Nanobody design against a Burkholderiaceae plasmid stabilization protein

The target is a plasmid stabilization protein from Burkholderiaceae, or possibly one domain of it.

Target sequence: MIVRLSDLAIAELEAIADYIARDNPRRVMTFVREIRDKCVSLAEMPFAFPLVPRFERHGVRHRVYGNYQIFYRIVGDPPTQIDVLHVLHGARDYAAVLF

Starting nanobody, numbered sequentially along the chain: QVQLVESGGGLVQAGGSLRLSCAVSGRTLFIHQMGWFRQAPGKEREFVAGILWSDGGTYVADSAKGRFTISRDNAKNSVYLQMDSLKPEDTALYYCAASTNVGRPVTVSPSDYNYWGQGTQVTVSS

This is the structural model for those sequences.
């Protein structure tokens, strides 16, 4: 099963990596590997993480990773693909971004 | 933004060899895999070979197996396609492509690649 990162998710991940690089350049590479591993594991257990409150009918789920949340949806029945929609800071108002 | 620039195409006699190069620039941090595709006139774009960016694992389409080799040079941010024993049916526009998609299997569908080069022409005369 493939995990597709949206253009918005890639841009958000690049911004996070730029922020990390300002103070801890070595952490950038471990961040990239950790995010990649978290995305791969979504394909293994697509239903493991809860639906986003207020967005249940859109099928959007979220997974916590450190201070961030990975927002995704499952494509197909049975599942054939995972779409990662956003990676946002956990304190952010995701309703404004997801809507 | 990722930019891909192919080079090394040209005219070659059947049985000959060419080495295609793809220079990768821009924000490459989240690239997961690179691929070579080709498109002959009147045909659909088809997968030729792919390489996983993180560990260098490779995959070659059956039509090119044993004749084509994909490789990379991390220092130059470049991907290569060594094409040996070329045949007239290898004549096509060859594209380098990059994907940020992850998981298994290796993506061979053009729709799963986010970034594309302009292509380099390979012409094999009989």
């Amino acid at each position: 099963m493939i995990v597709r990162l949206s253009d918005l998710a890639i841009a958000e991940l690049e911004a996070i990596a730029d922020y990390i690089a300002r103070d801890n350049p070595r952490r950038v590479m471990t961040f990239v590997r950790e995010i990649r591993d978290k995305c791969v594991s979504l394909a293994e257990m697509p239903f493991a993480f809860p639906l986003v409150p207020r967005f249940e009918r859109h099928g959007v789920r979220h997974r916590v990773y450190g201070n961030y949340q990975i927002f995704y949806r499952i494509v197909g029945d049975p599942p054939t693909q995972i779409d990662v929609l956003h990676v946002l800071h956990g304190a952010r108002d995701y309703a404004a971004v997801l809507f | 933004q990722v930019q891909l620039v192919e080079s090394g195409g040209g005219l070659v006699q059947a049985g000959g060899s060419l080495r295609l190069s793809c220079a990768v620039s821009g924000r490459t941090l989240f690239i997961h895999q690179m691929g070579w595709f080709r498109q002959a006139p009147g045909k659909e774009r088809e997968f030729v070979a792919g390489i996983l960016w993180s560990d260098g694992g490779t995959y070659v389409a059956d039509s090119a197996k044993g004749r084509f080799t994909i490789s990379r040079d991390n220092a130059k941010n470049s991907v290569y396609l060594q094409m040996d024993s070329l045949k007239p049916e290898d004549t096509a526009l060859y594209y380098c492509a990059a994907s940020t998609n992850v998981g298994r299997p290796v993506t061979v569908s053009p729709s799963d690649y986010n970034y594309w080069g302009q292509g380099t022409q390979v012409t094999v005369s009989s």

All structures and binding outcomes here come from computation, and none has been measured.

N101I, in the nanobody's CDR3, is predicted to bind more weakly than the starting design, which serves as the current lead. Isoleucine rests against I2 and R4 of a target strand, as asparagine did. Elsewhere, binder R27 loses its hydrogen bond to the target E14 backbone, and binder F30 and V102 lose contact with target F31 and V3, respectively.

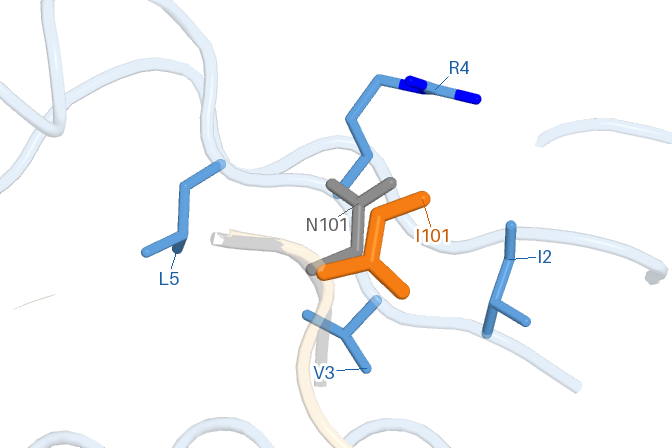
N101I beside target I2, V3, R4 and L5, with the old side chain gray, the new one orange and target residues blue. These views use one predicted model apiece and draw its polar contacts as dashes; the discussion ignores those that don't recur across predictions.

N101V is predicted to be deleterious. The smaller valine keeps target I2 but no longer reaches R4, while binder F30 loses target F31 and binder V102 loses target V3 and V40. A branched hydrophobic residue here, on its own, may disturb how the neighboring residues sit.

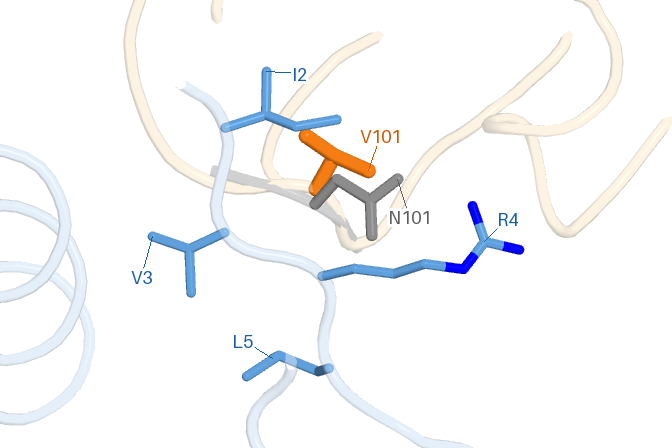
N101V with target I2, V3, R4 and L5.

F30Y+T100E+P105A is predicted to bind much more weakly. In the current lead, F30 of CDR1 lies against target L13, E14, F31 and V32, T100 of CDR3 touches target I10, and P105 has no stable contact. The new design cannot be placed reliably on the target. A hydroxyl or a charge may suit these largely hydrophobic spots poorly, but the replacements cannot be judged separately.

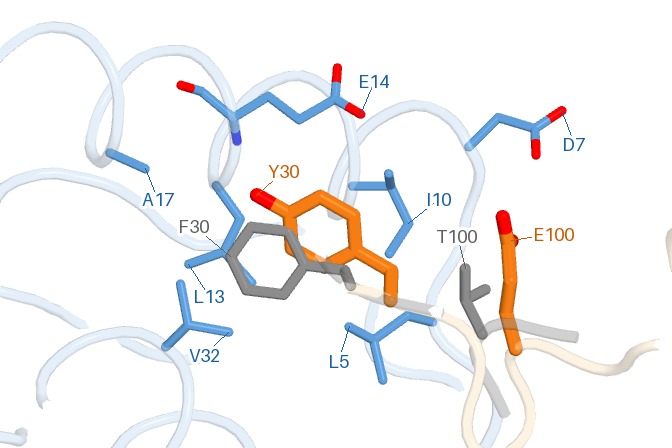
F30Y and T100E among target L5, I10, L13, E14 and V32.

L29Y, in CDR1, is predicted to be harmful. Leucine touches target V28 and V32, and tyrosine extends this to A17 and M29. However, binder R27 loses its hydrogen bond to the target E14 backbone, so the larger ring may gain its contacts by shifting the loop.

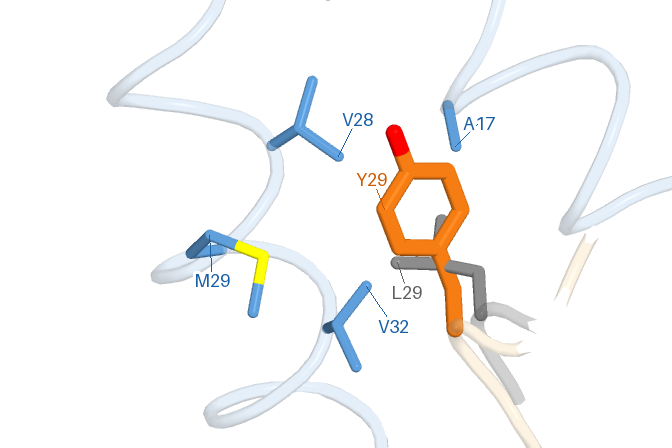
L29Y near target A17, V28, M29 and V32.

F30M+N101K+S111Y is predicted to be strongly deleterious. It removes the aromatic ring at binder position 30, puts a positive charge near target R4, and enlarges the CDR3 serine whose backbone hydrogen-bonds to that arginine. No dependable binding geometry emerges, and any of these changes could be responsible.

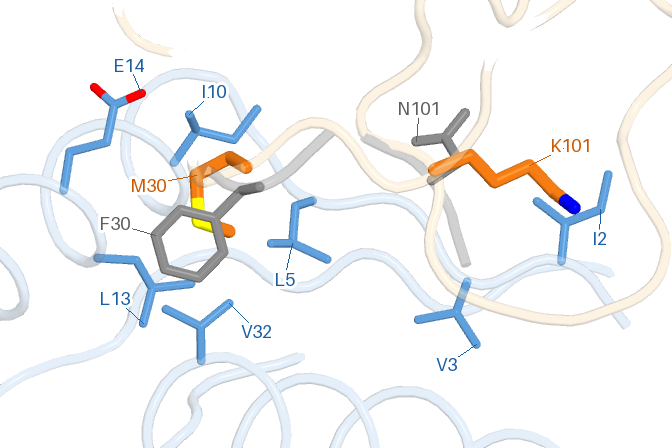
F30M and N101K with target I2, V3, L13, E14 and V32.

N101V+V102I+D112N is predicted to bind more tightly and becomes the current lead. Binder V101 now touches both target I2 and R4. Binder I102 keeps the backbone-to-backbone hydrogen bond with target V3 and the contacts with helical R36 and C39, though not the packing against V3 and V40. At binder position 112, a hydrogen bond to target R4 replaces the salt bridge. Since N101V alone was unfavorable, the gain seems to depend on one or both of the accompanying replacements.

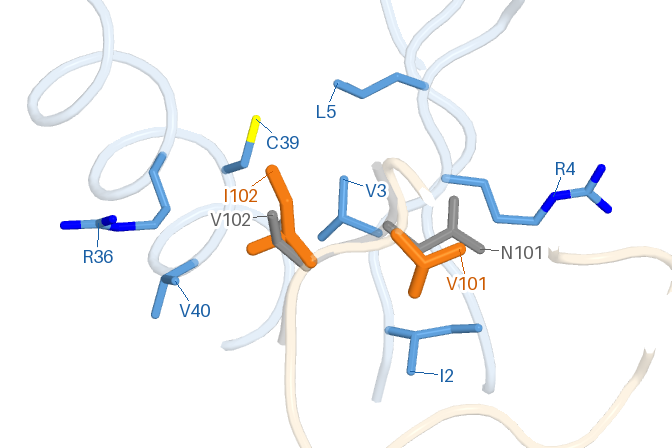
V102I and N101V with target I2, V3, R4, R36, C39 and V40.

L29F+F30M+Y115L is predicted to bind far more weakly than this new lead. Binder L29 had covered target V28, M29 and V32, F30 had met L13, E14 and V32, and Y115 of CDR3 had grazed I10. The modelled complex is now too uncertain to read. Reshaping the adjacent CDR1 side chains may spoil their fit, although Y115L could also contribute.

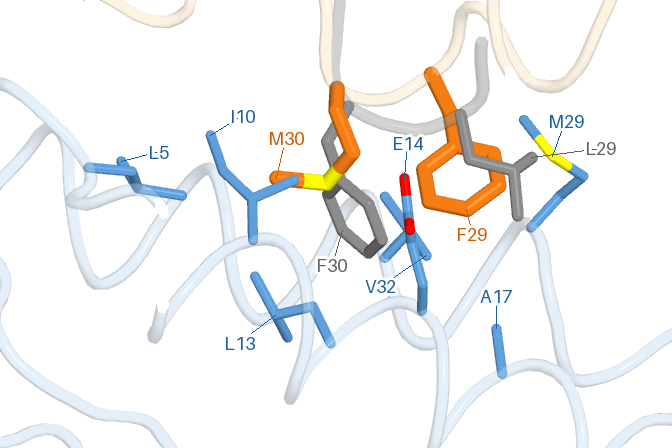
L29F and F30M with target L13, E14, A17, M29 and V32.

H32N, in CDR1, is predicted to be beneficial and is carried into the current lead. Histidine simply lay against target R36, whereas asparagine forms a hydrogen bond with it. The amide oxygen is a natural acceptor for an arginine, which plausibly explains the gain.

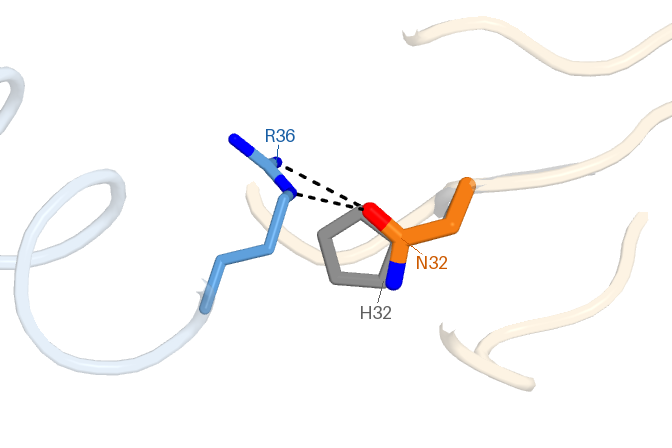
H32N next to target R36.

For T100S+R104T+Y115R, all in CDR3, the prediction is much weaker binding. Binder S100 keeps target I10 and adds packing and a hydrogen bond to the backbone at L5. T104 gives up the arginine's faint contact with target M1 and I2, while R115 forms a salt bridge with target D7. Despite further gains nearby, binder L29 loses target V28 and I102 loses target R36. New polar bonds apparently do not offset these losses or the removal of the tyrosine.

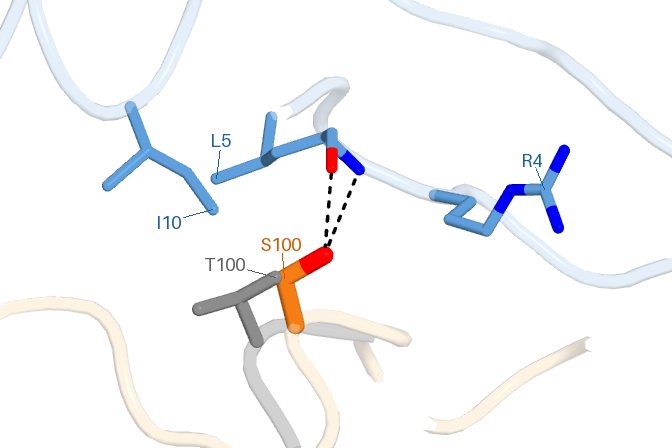
T100S with target R4, L5 and I10.

L29Y+V101G+S111R is predicted to be very harmful. Tyrosine again adds target A17, but G101 only skims the target strand where valine had pressed against I2 and R4. Binder R111 lacks the backbone hydrogen bond to target R4 and brings a like charge near it, and I102 loses target L5. A looser CDR3 hold on the strand is a likely contributor.

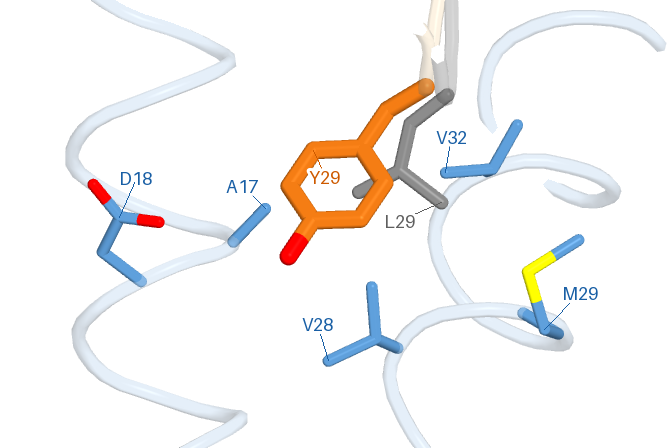
L29Y with target A17, D18, V28, M29 and V32.

Y115Q is predicted to bind much more weakly. The tyrosine makes only glancing contact with target I10 and E14, and glutamine makes no lasting contact. So small a change at the interface does not explain so large an effect; the ring may instead support the shape of CDR3.

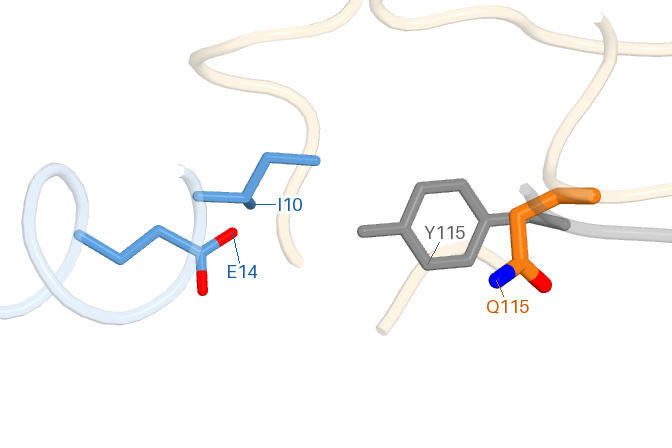
Y115Q near target I10 and E14.

V101L+I102L+S111R is predicted to be highly deleterious. Binder L101 still meets target I2 and R4, and L102 keeps the backbone bond to target V3 while trading C39 for V3 and V40. R111 again lacks the hydrogen bond to target R4, and binder L29 loses target V28. S111R is a reasonable suspect, though it is never tested alone.

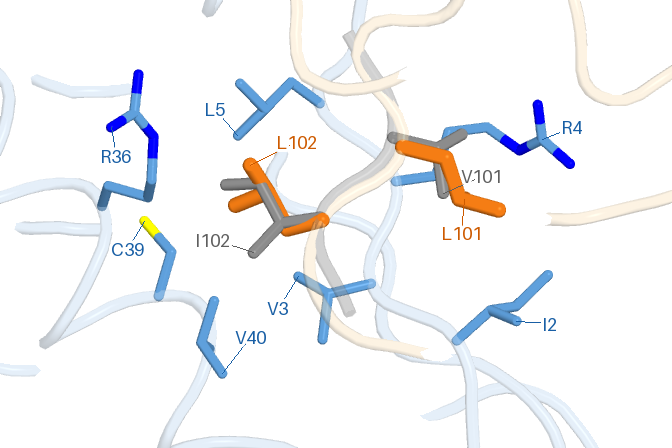
I102L and V101L with target I2, V3, R4, R36, C39 and V40.

With F30V, binding is predicted to be far weaker. Phenylalanine spans target L13, E14 and V32, while valine reaches only L13. This single replacement suggests that the helical surface needs a large side chain to cover it.

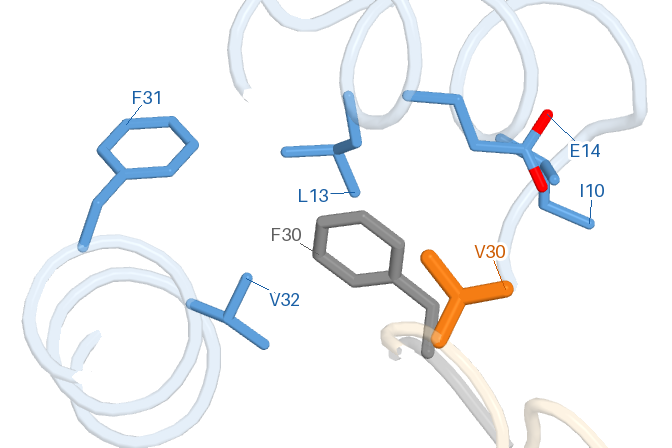
F30V with target I10, L13, E14, F31 and V32.

T100N+N112A+N114S, in CDR3, is predicted to be strongly harmful. Binder N100 retains target I10 and adds a hydrogen bond to the target L5 backbone. The smaller A112 and S114 shed marginal contacts with target I2 and with D7 and I10, respectively. Binder I102 gains target V3 and V40 but loses R36. These modest shifts do not clearly account for the size of the drop.

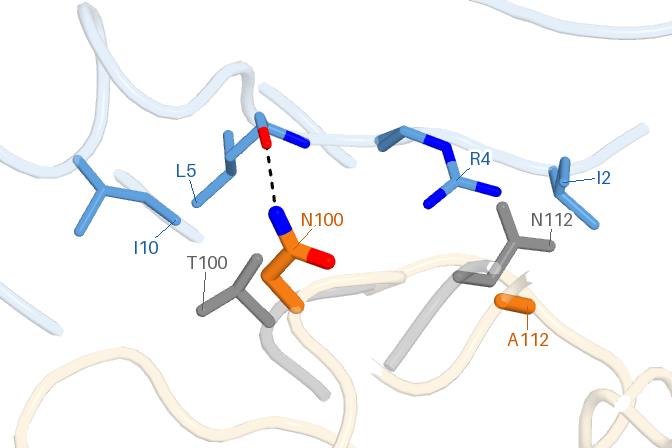
T100N and N112A with target I2, R4, L5 and I10.

R27Y+F30I+R104L is predicted to bind much more weakly. Binder R27, in CDR1, had lain against target E14 and formed a salt bridge with D18, which tyrosine cannot do. Isoleucine offers less surface than F30, and R104 had only brushed target M1 and I2. No trustworthy pose results, so the damage cannot be traced to one replacement.

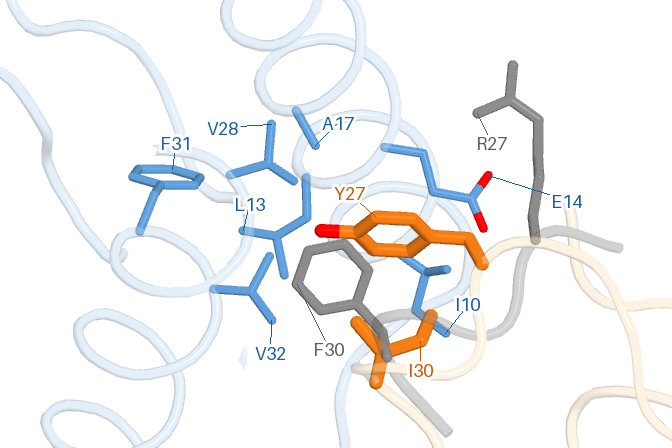
R27Y and F30I with target L13, E14, A17, V28 and V32.

W53T+G57S+G103S is predicted to be helpful and becomes the current lead. Binder positions 53 and 57, in CDR2, have no persistent target contact before or after. S103 in CDR3 touches target I2, which glycine did not, and the unchanged binder S54 now meets target R36, while I102 loses target L5. Removing the bulky tryptophan may let CDR2 approach, and serines may stiffen the loops, but no replacement can be credited alone.

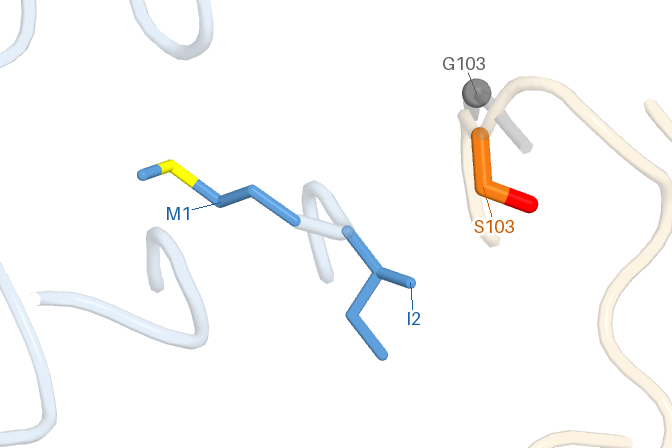
G103S beside target M1 and I2.

R27E is predicted to bind more weakly. Arginine forms salt bridges with target E14 and D18 and a hydrogen bond to the E14 backbone. Glutamate still touches E14 but loses these bonds and sets a negative charge beside it, so repulsion probably adds to the cost.

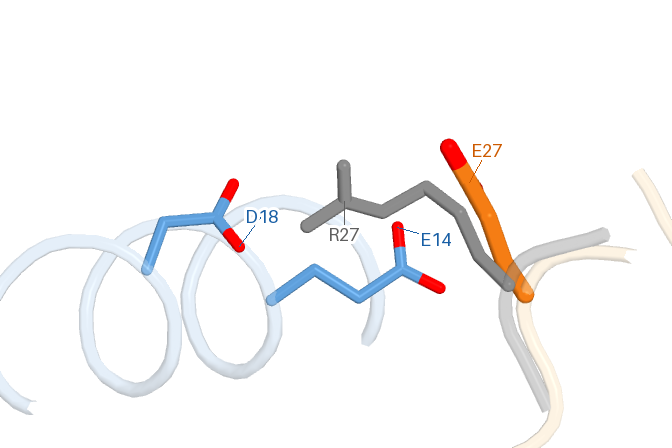
R27E facing target E14 and D18.

L29Y+F30V+T100D is predicted to be severely deleterious. The lead's L29 and F30 cover target L13, E14, V28, M29, F31 and V32, and its T100 touches target I10. The new design finds no convincing position on the target. L29Y and F30V were each unfavorable alone, and the aspartate's share is unknown.

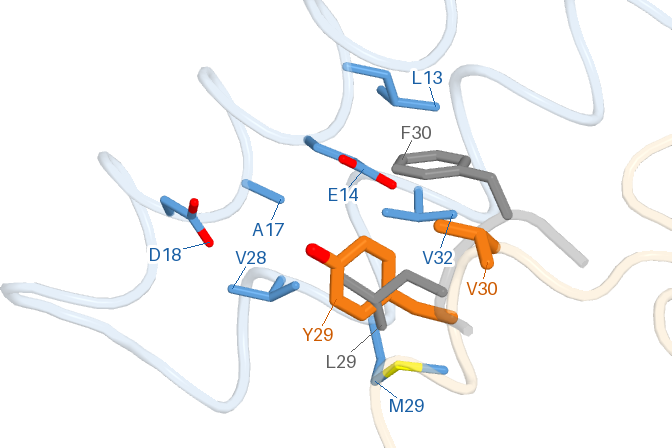
L29Y and F30V with target L13, E14, A17, V28, M29 and V32.

The best design overall carries H32N+W53T+G57S+N101V+V102I+G103S+D112N. It is predicted to bind much more tightly than the starting nanobody, with a confidently modelled interface.

Final sequence: QVQLVESGGGLVQAGGSLRLSCAVSGRTLFINQMGWFRQAPGKEREFVAGILTSDGSTYVADSAKGRFTISRDNAKNSVYLQMDSLKPEDTALYYCAASTVISRPVTVSPSNYNYWGQGTQVTVSS

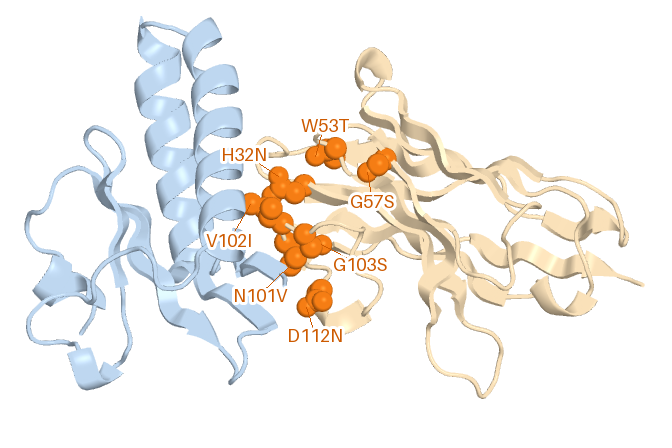
The final complex, with the target pale blue, the binder pale orange and side chains that differ from the start as orange spheres.

On the target's helices, the predictions favor a positive residue at binder position 27 facing target E14 and D18, leucine at 29 against V28, M29 and V32, and phenylalanine at 30 across L13, E14, F31 and V32. Near target R36 they favor small polar residues, namely binder S54 and N32, although the N32 hydrogen bond does not persist in the final model.

Along the target's first strand, they favor a CDR3 that pairs its backbone with V3 at binder position 102, where isoleucine also reaches target R36 and C39. In the best combination, binder V101 and S103 cover target I2, N112 hydrogen-bonds to target R4, and T100 rests on target I10. Y115 is worth keeping despite its slight contact.

The predictions disfavor a negative charge at binder position 27, tyrosine at 29 and a small side chain at 30. With less certainty, because they appear only in combinations, they also disfavor replacing T100 or putting a bulky residue at 111. Added contacts alone are a poor guide, since several designs gain them and are still predicted to bind more weakly.